Side-chain choices for a minibinder against the helical domain of PI3K-C2γ

This site posed a mixed chemical problem: exposed aromatic rings and prolines lay among charged side chains and loops with accessible backbone groups. A binder had to cover the greasy parts without leaving buried polar atoms short of partners. The target was the PIK helical domain of mouse phosphatidylinositol 3-kinase C2 domain-containing subunit gamma, and the binder was a 63-residue miniprotein. Every structure and binding outcome here came from prediction, and nothing was measured.

Target sequence: RTDHEEPPRECLKHIAKLSQKKSPLLLSEEKRRYLWFYRLYCNNENSSLPLVLGSAPGWDEETVSEMHAILRRWTFSHPWEALGLLTSRFPDQDIREVAVQQLDTLLTDELLDCLPQLVQAVKFEWNLESPLVELLPRRPLQSIRVAHCLYWLLRDAQGEAYFKSWYQELLAALQFC

Starting binder: MKAEEFKEFLERRFGGYDAQLAFAIYREYKRAGGDEESLERLEFLLKQVFSEEDAKEVVRRLR

Structure prediction before any mutation:
């Protein structure tokens, strides 16, 4: 238990209603404050982690520490929900590492559905030594379908001049195996 | 660079939440080495969250 009383049943229903939005950017400031106030009663049955963390009032040390506490106890309903943590709005490397750990549990068909988004998420990494960049050449070793899909996505992505060298290195890592 | 002076600049430019987010991104820039390559990354990442003008101004302030 945290410093909050257990909410009334109506508050839990309101949390669930607000959490039907996919992004915290789609919620008003008042609704975000509501979710953050009840953050310890948000879980995988009534909300999603990107929404709860995105409702935080700031990024100061105290708030980040609370985000990490929520992160450590969170159970994802579906691993692909962690994709929402790999955007530019979550610069914190601990949050991003947990997101990649969840995405690594995707089954082959689930991974294939997410693969275009994972390739694009590389753009938000600081360097090519991140958990996401390490995940991408590893999973193809387990499935030719993943390797084939990733190859073509990387070929397409290297056409973006700004990221060309990064996607070329990823493509080389894939082919080296 | 003077982190406190830069933090005050961010608070004036962005205010509140956005200033704290910008500073959080800046901390990751410093962890990445704080060199010219990382500075280009900082500009790109700030542009994804803020305006291009804001991202350029932050980077100009650091140079």
């Amino acid at each position: 238990r945290t410093d909050h009383e257990e909410p009334p049943r109506e508050c839990l229903k309101h949390i669930a209603k607000l959490s039907q939005k996919k992004s915290p950017l789609l919620l008003s400031e008042e609704k975000r404050r509501y979710l953050w106030f009840y953050r310890l009663y948000c879980n995988n049955e009534n909300s999603s982690l990107p929404l709860v963390l995105g409702s935080a009032p700031g990024w100061d040390e105290e708030t980040v520490s609370e985000m990490h506490a929520i992160l450590r106890r969170w159970t994802f309903s579906h691993p692909w929900e962690a994709l929402g943590l790999l955007t530019s709005r979550f610069p914190d490397q601990d949050i991003r590492e947990v997101a990649v750990q969840q995405l690594d549990t995707l089954l082959t068909d689930e991974l294939l559905d997410c693969l275009p988004q994972l390739v694009q998420a590389v753009k938000f990494e600081w360097n090519l030594e991140s958990p996401l960049v390490e995940l991408l050449p590893r999973r193809p070793l387990q499935s030719i379908r993943v390797a084939h899909c990733l190859y073509w996505l990387l070929r397409d992505a290297q056409g973006e001049a700004y990221f060309k060298s990064w996607y070329q290195e990823l493509l080389a890592a894939l082919q080296f195996c | 660079m003077k982190a406190e002076e830069f933090k005050e600049f961010l608070e004036r430019r962005f205010g509140g939440y956005d200033a704290q987010l910008a500073f959080a991104i800046y901390r990751e820039y410093k962890r990445a080495g704080g060199d010219e390559e990382s500075l280009e990354r900082l500009e790109f990442l700030l542009k994804q969250v803020f305006s291009e003008e804001d991202a350029k101004e932050v980077v100009r302030r650091l140079r």

In the starting model, binder helix 2 ran from the target's P57–D60 loop past its P91 to its W126. Binder helix 3 met target S88, the K123–W126 stretch and the aromatic residues Y162, F163 and W166. Each round was made from, and compared with, the best design so far.

1. V49Y, in binder helix 3, was expected to hurt. Valine had rested against target S88, whereas tyrosine lay against target R89. Binder L21 lost contact with target P91, and binder Q48 with target F124, although new polar contacts formed with target D92 and Q93. The large ring may have disturbed the surrounding fit, and valine stayed.

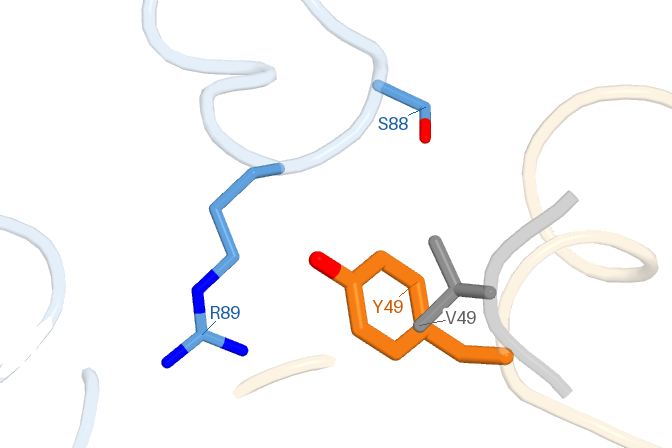
Binder V49Y beside target S88 and R89, with the old side chain gray, the new one orange and target residues blue. These views use one predicted model apiece and draw its polar contacts as dashes; the text counts only contacts that most of the models share.

2. The predicted effect of Y17W, in binder helix 2, was strongly negative. Tyrosine had covered target P57, G58 and W59 and hydrogen-bonded to W59. Tryptophan instead touched target R32 and G54 through P57, with no hydrogen bond, while binder Q20 lost its hold on target D60. A broader ring apparently could not make up for the lost polar attachment to this loop.

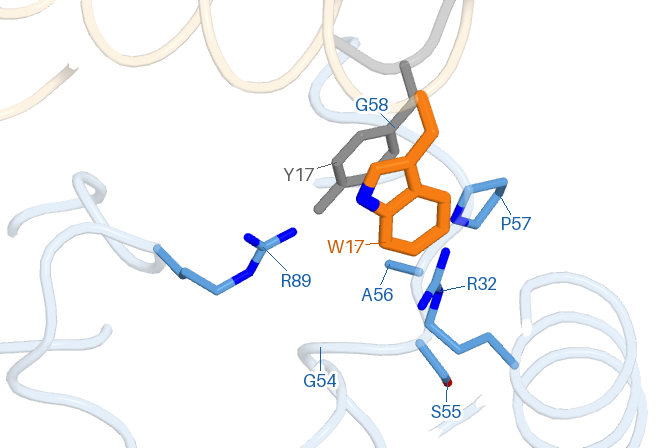
Binder Y17W with target R32, G54 through G58, and R89.

3. Y17M was also expected to hurt badly. Methionine reached target R32 and P57 but gave up tyrosine's contacts with G58 and W59, including the hydrogen bond. Binder Q20 shifted its bonds from the backbone of target W59 and D60 to that of P57 and G58. This suggested that flexible hydrophobic bulk was not enough to hold the helix in register.

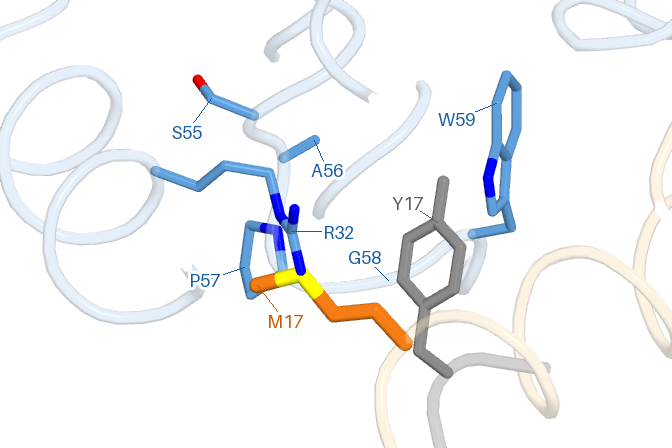
Binder Y17M with target R32 and S55 through W59.

4. For I25Q, in binder helix 2, the predicted effect was negative. Glutamine kept isoleucine's contact with target P91 and added hydrogen bonds to target W126 and the S88 backbone. Meanwhile, binder Y17 slid from target W59 toward G54 and A56. The new bonds may not have repaid the cost of stripping water from an amide between two hydrophobic rings.

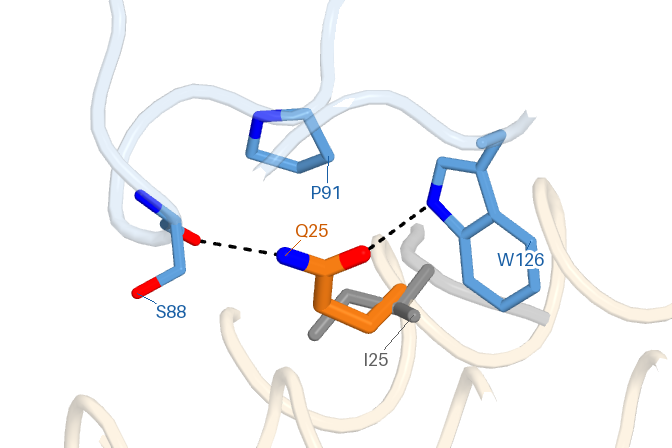
Binder I25Q among target S88, P91 and W126.

5. F44V, in binder helix 3, was predicted to be about neutral. Valine touched target Y162 and F163 just as phenylalanine had, so an aromatic ring seemed unnecessary here. Elsewhere, gains such as a salt bridge from binder D18 to target R89 came with losses such as binder A32's contact with target W126. The starting design remained the best so far.

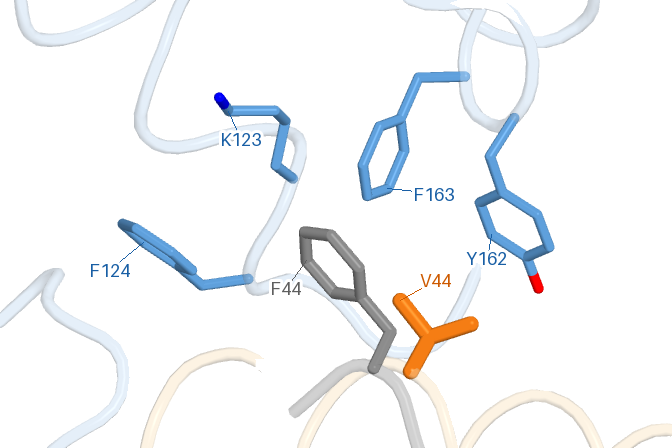
Binder F44V with target K123, F124, Y162 and F163.

6. Together, Q48M and V49Y in binder helix 3 were expected to hurt. Methionine preserved glutamine's contact with target F124. Tyrosine lay against target S88 and R89 and, unlike valine, hydrogen-bonded to the backbone of S88, R89 and F90. Those bonds did not rescue the design. Tyrosine was the likelier culprit given round 1, but methionine was never tested alone.

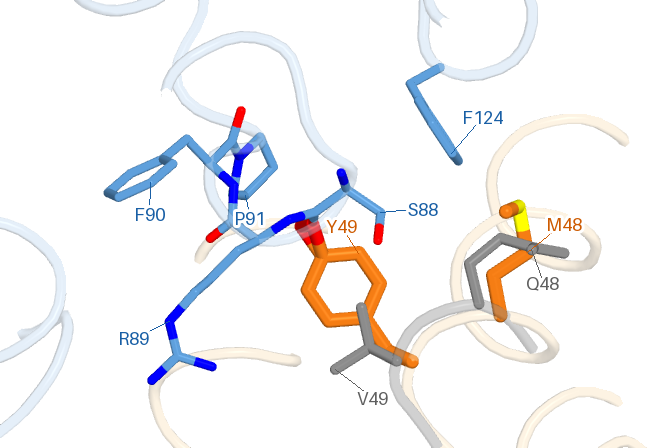
Binder Q48M and V49Y with target S88 through P91 and F124.

7. L42W, in binder helix 3, had a negative predicted effect. Both side chains leaned on target W126, but with tryptophan present, binder A32 lost its contact with that ring, while binder R41 gained one with target F163. Several binder residues already surrounded target W126, so the extra bulk plausibly crowded them.

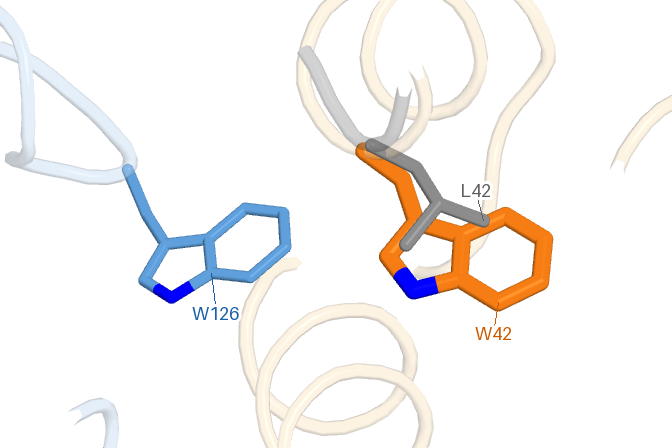
Binder L42W next to target W126.

8. Y17R was expected to make little difference. Arginine gave up tyrosine's bond to target W59 but hydrogen-bonded to the backbone of target G54 and A56 and still touched P57. It also came close to the like charges of target R32 and R89. Bonding to the loop, which neither tryptophan nor methionine had managed, may have offset that repulsion. Tyrosine was retained.

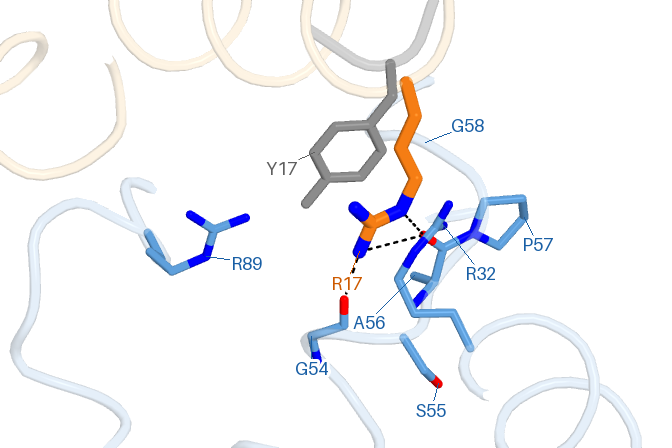
Binder Y17R with target R32, G54 through G58, and R89.

9. Q20T, in binder helix 2, was expected to help. Glutamine had spanned target G58 through D60 and bonded to the backbone of both W59 and D60. Threonine still touched those two residues but kept only the W59 bond. The contacts alone did not explain the gain, though a short side chain may lose less freedom on binding. T20 was carried forward.

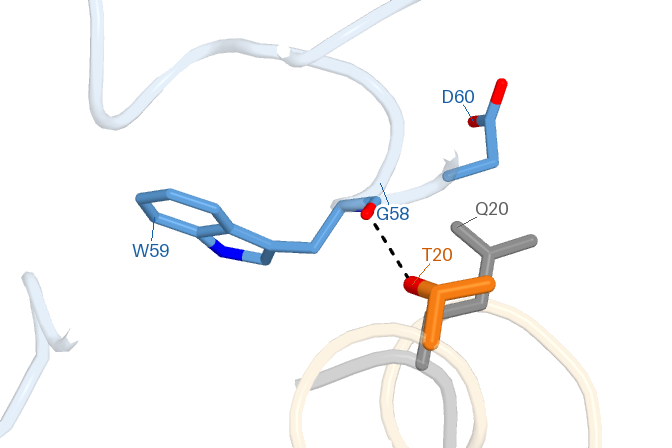
Binder Q20T against target G58, W59 and D60.

10. The predicted effect of E28R, in helix 2 of the T20 design, was negative. Glutamate had touched target P91, D92, Q93 and W126, despite sharing D92's charge. Arginine left D92 and Q93, bonded to the target F124 backbone and met another like charge at target R96. Binder R41 also lost its bonds to the backbone of target K123 and E125, and binder L42 left target W126. The reversal seemed to trade one repulsion for another while unsettling helix 3.

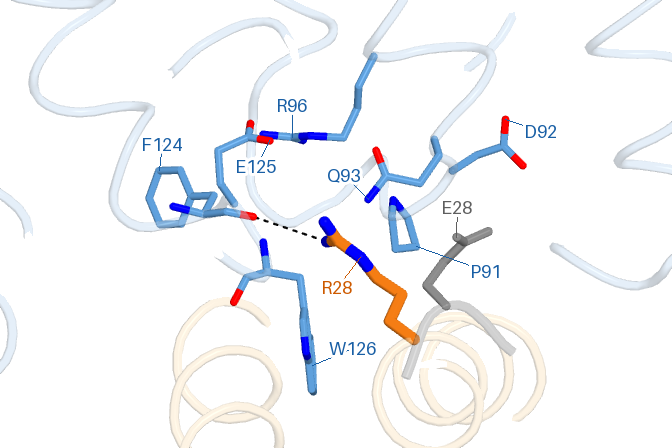
Binder E28R with target P91 through Q93, R96, and F124 through W126.

11. Y17I was expected to hurt relative to the T20 design. Isoleucine touched only target P57, losing tyrosine's reach to G58 and W59 and its hydrogen bond. A salt bridge appeared between binder R27 and target E61, but evidently did not compensate. The result again pointed to a need for a long side chain that bonded to the loop.

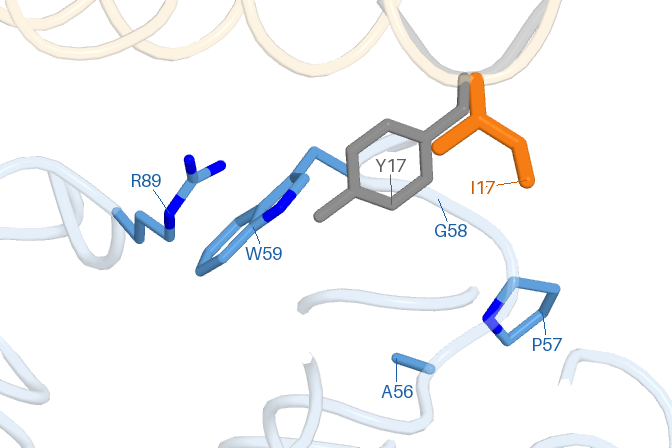
Binder Y17I with target A56 through W59 and R89.

12. For V49H, the predicted effect was positive. In the T20 design, valine had touched target S88 and R89, and histidine exchanged that packing for a hydrogen bond to the S88 backbone. Binder E28 also gained hydrogen bonds with target Q93. Tyrosine variants had formed similar bonds without benefit, so histidine's smaller ring may have been what made the arrangement favorable. H49 joined T20 in the best design so far.

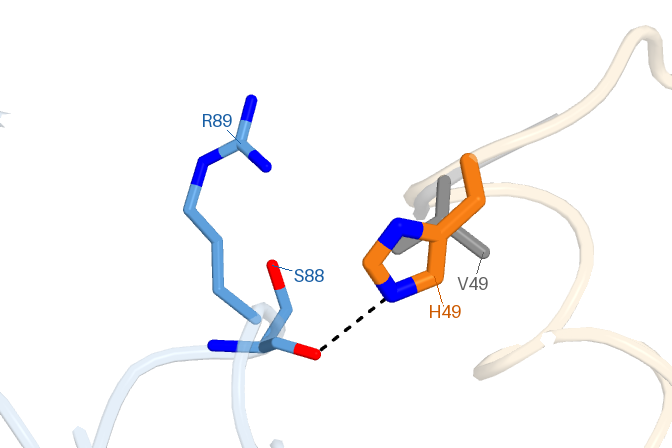
Binder V49H beside target S88 and R89.

13. S38L and E40D, made together in binder helix 3, were expected to help. Leucine, like serine, only grazed target W126. Glutamate had made marginal contact with target Y162, whereas aspartate hydrogen-bonded to it through the binder's own backbone. Binder F44 also reached target K123. A small settling of the helix was plausible, but neither replacement could be credited separately. Both were carried forward.

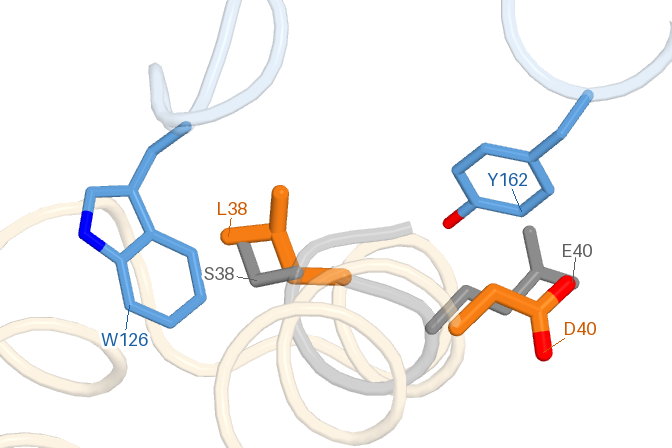
Binder S38L and E40D with target W126 and Y162.

14. The pair L21F and I25L, in binder helix 2, left the prediction about unchanged. Phenylalanine bridged target W59 and P91 as leucine had, while position 25 kept target P91 but lost W126. Binder L38 moved into contact with that tryptophan, perhaps making up the loss. These hydrophobic exchanges appeared tolerable as a pair, but were not kept.

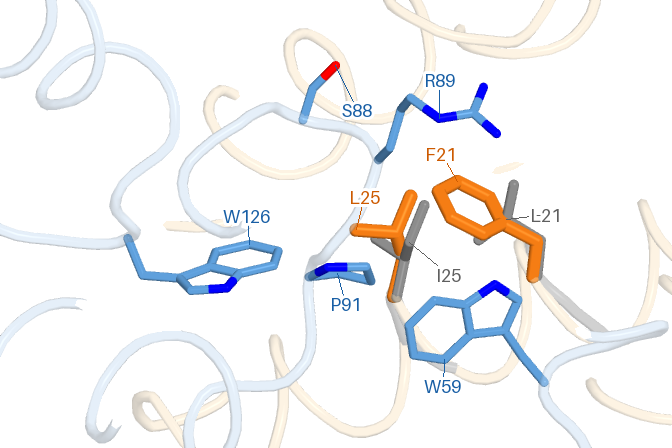
Binder L21F and I25L with target W59, S88, R89, P91 and W126.

15. T20S was expected neither to help nor to hurt. Serine kept threonine's contact with target W59 and the bond to its backbone, but no longer touched target D60. The small hydroxyl-bearing side chain therefore seemed to matter more than threonine's extra methyl group. Threonine stayed.

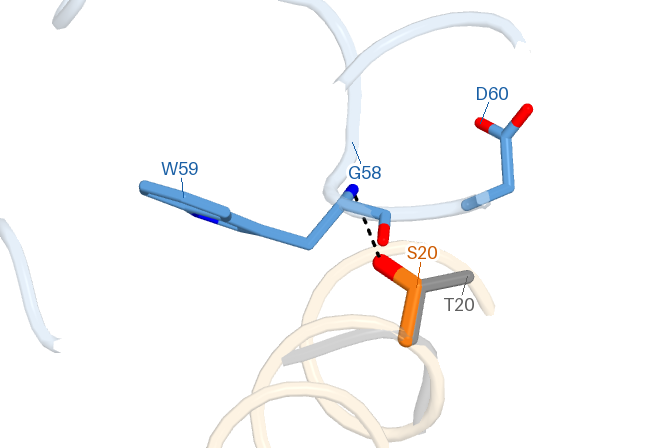
Binder T20S against target G58, W59 and D60.

16. Q48S, in binder helix 3, had an essentially neutral predicted effect. Glutamine had lain against target S88 and F124, whereas serine only brushed S88. Binder F44 lost target K123, and binder R27 gained a salt bridge to target E61. Glutamine's packing was apparently either minor or easily offset, and the replacement was not adopted.

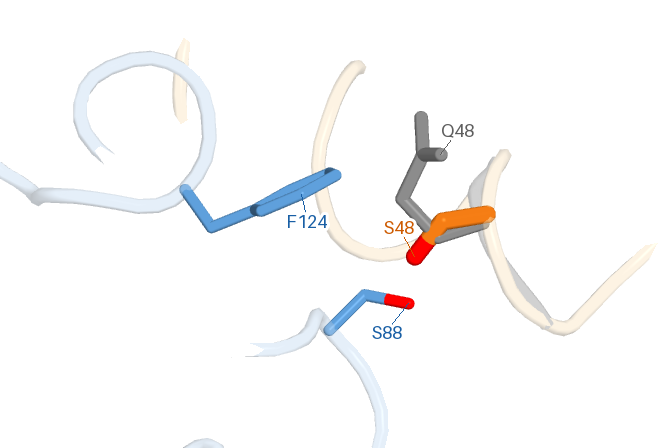
Binder Q48S with target S88 and F124.

The best design overall came from round 13 and carried Q20T, S38L, E40D and V49H. Its predicted binding was far better than that of the starting design, and its interface was modelled with confidence.

Final binder: MKAEEFKEFLERRFGGYDATLAFAIYREYKRAGGDEELLDRLEFLLKQHFSEEDAKEVVRRLR

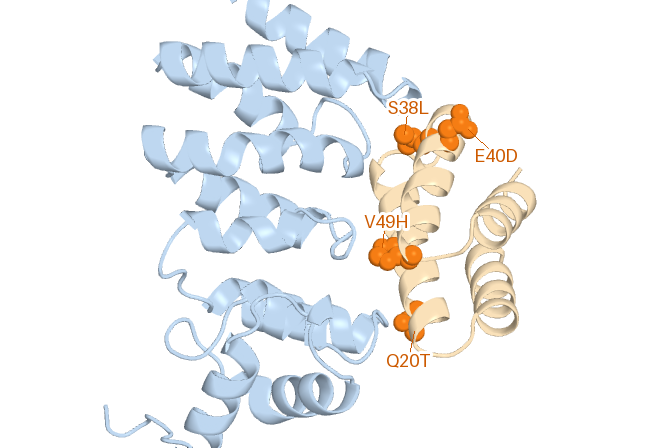
The whole final complex, with the target pale blue, the binder pale orange and side chains that differ from the start shown as orange spheres.

At the target's G54–D60 loop, the predictions favored hydrogen bonding from two binder positions. Position 17 did best with tyrosine or arginine, both of which bonded to the loop, and poorly with tryptophan, methionine or isoleucine, which did not. Position 20 favored a short threonine or serine bonded to the target W59 backbone.

Across the middle, the favored models covered target W59, P91, F124 and W126 with hydrophobic binder residues at 21, 24, 25, 29, 42 and 45. Binder E28 bonded to target Q93, and binder R41, which was never varied, held the backbone of target K123 and E125. Near target S88, the predictions preferred histidine at binder position 49, and earlier in that helix they favored L38 and D40 as a pair. Binder positions 44 and 48 tolerated smaller side chains.

The predictions argued against glutamine at binder position 25, arginine at 28, tryptophan at 42 and tyrosine at 49. They favored side chains sized to preserve their neighbors' fit, and extra bulk or extra hydrogen bonds were no guarantee of improvement.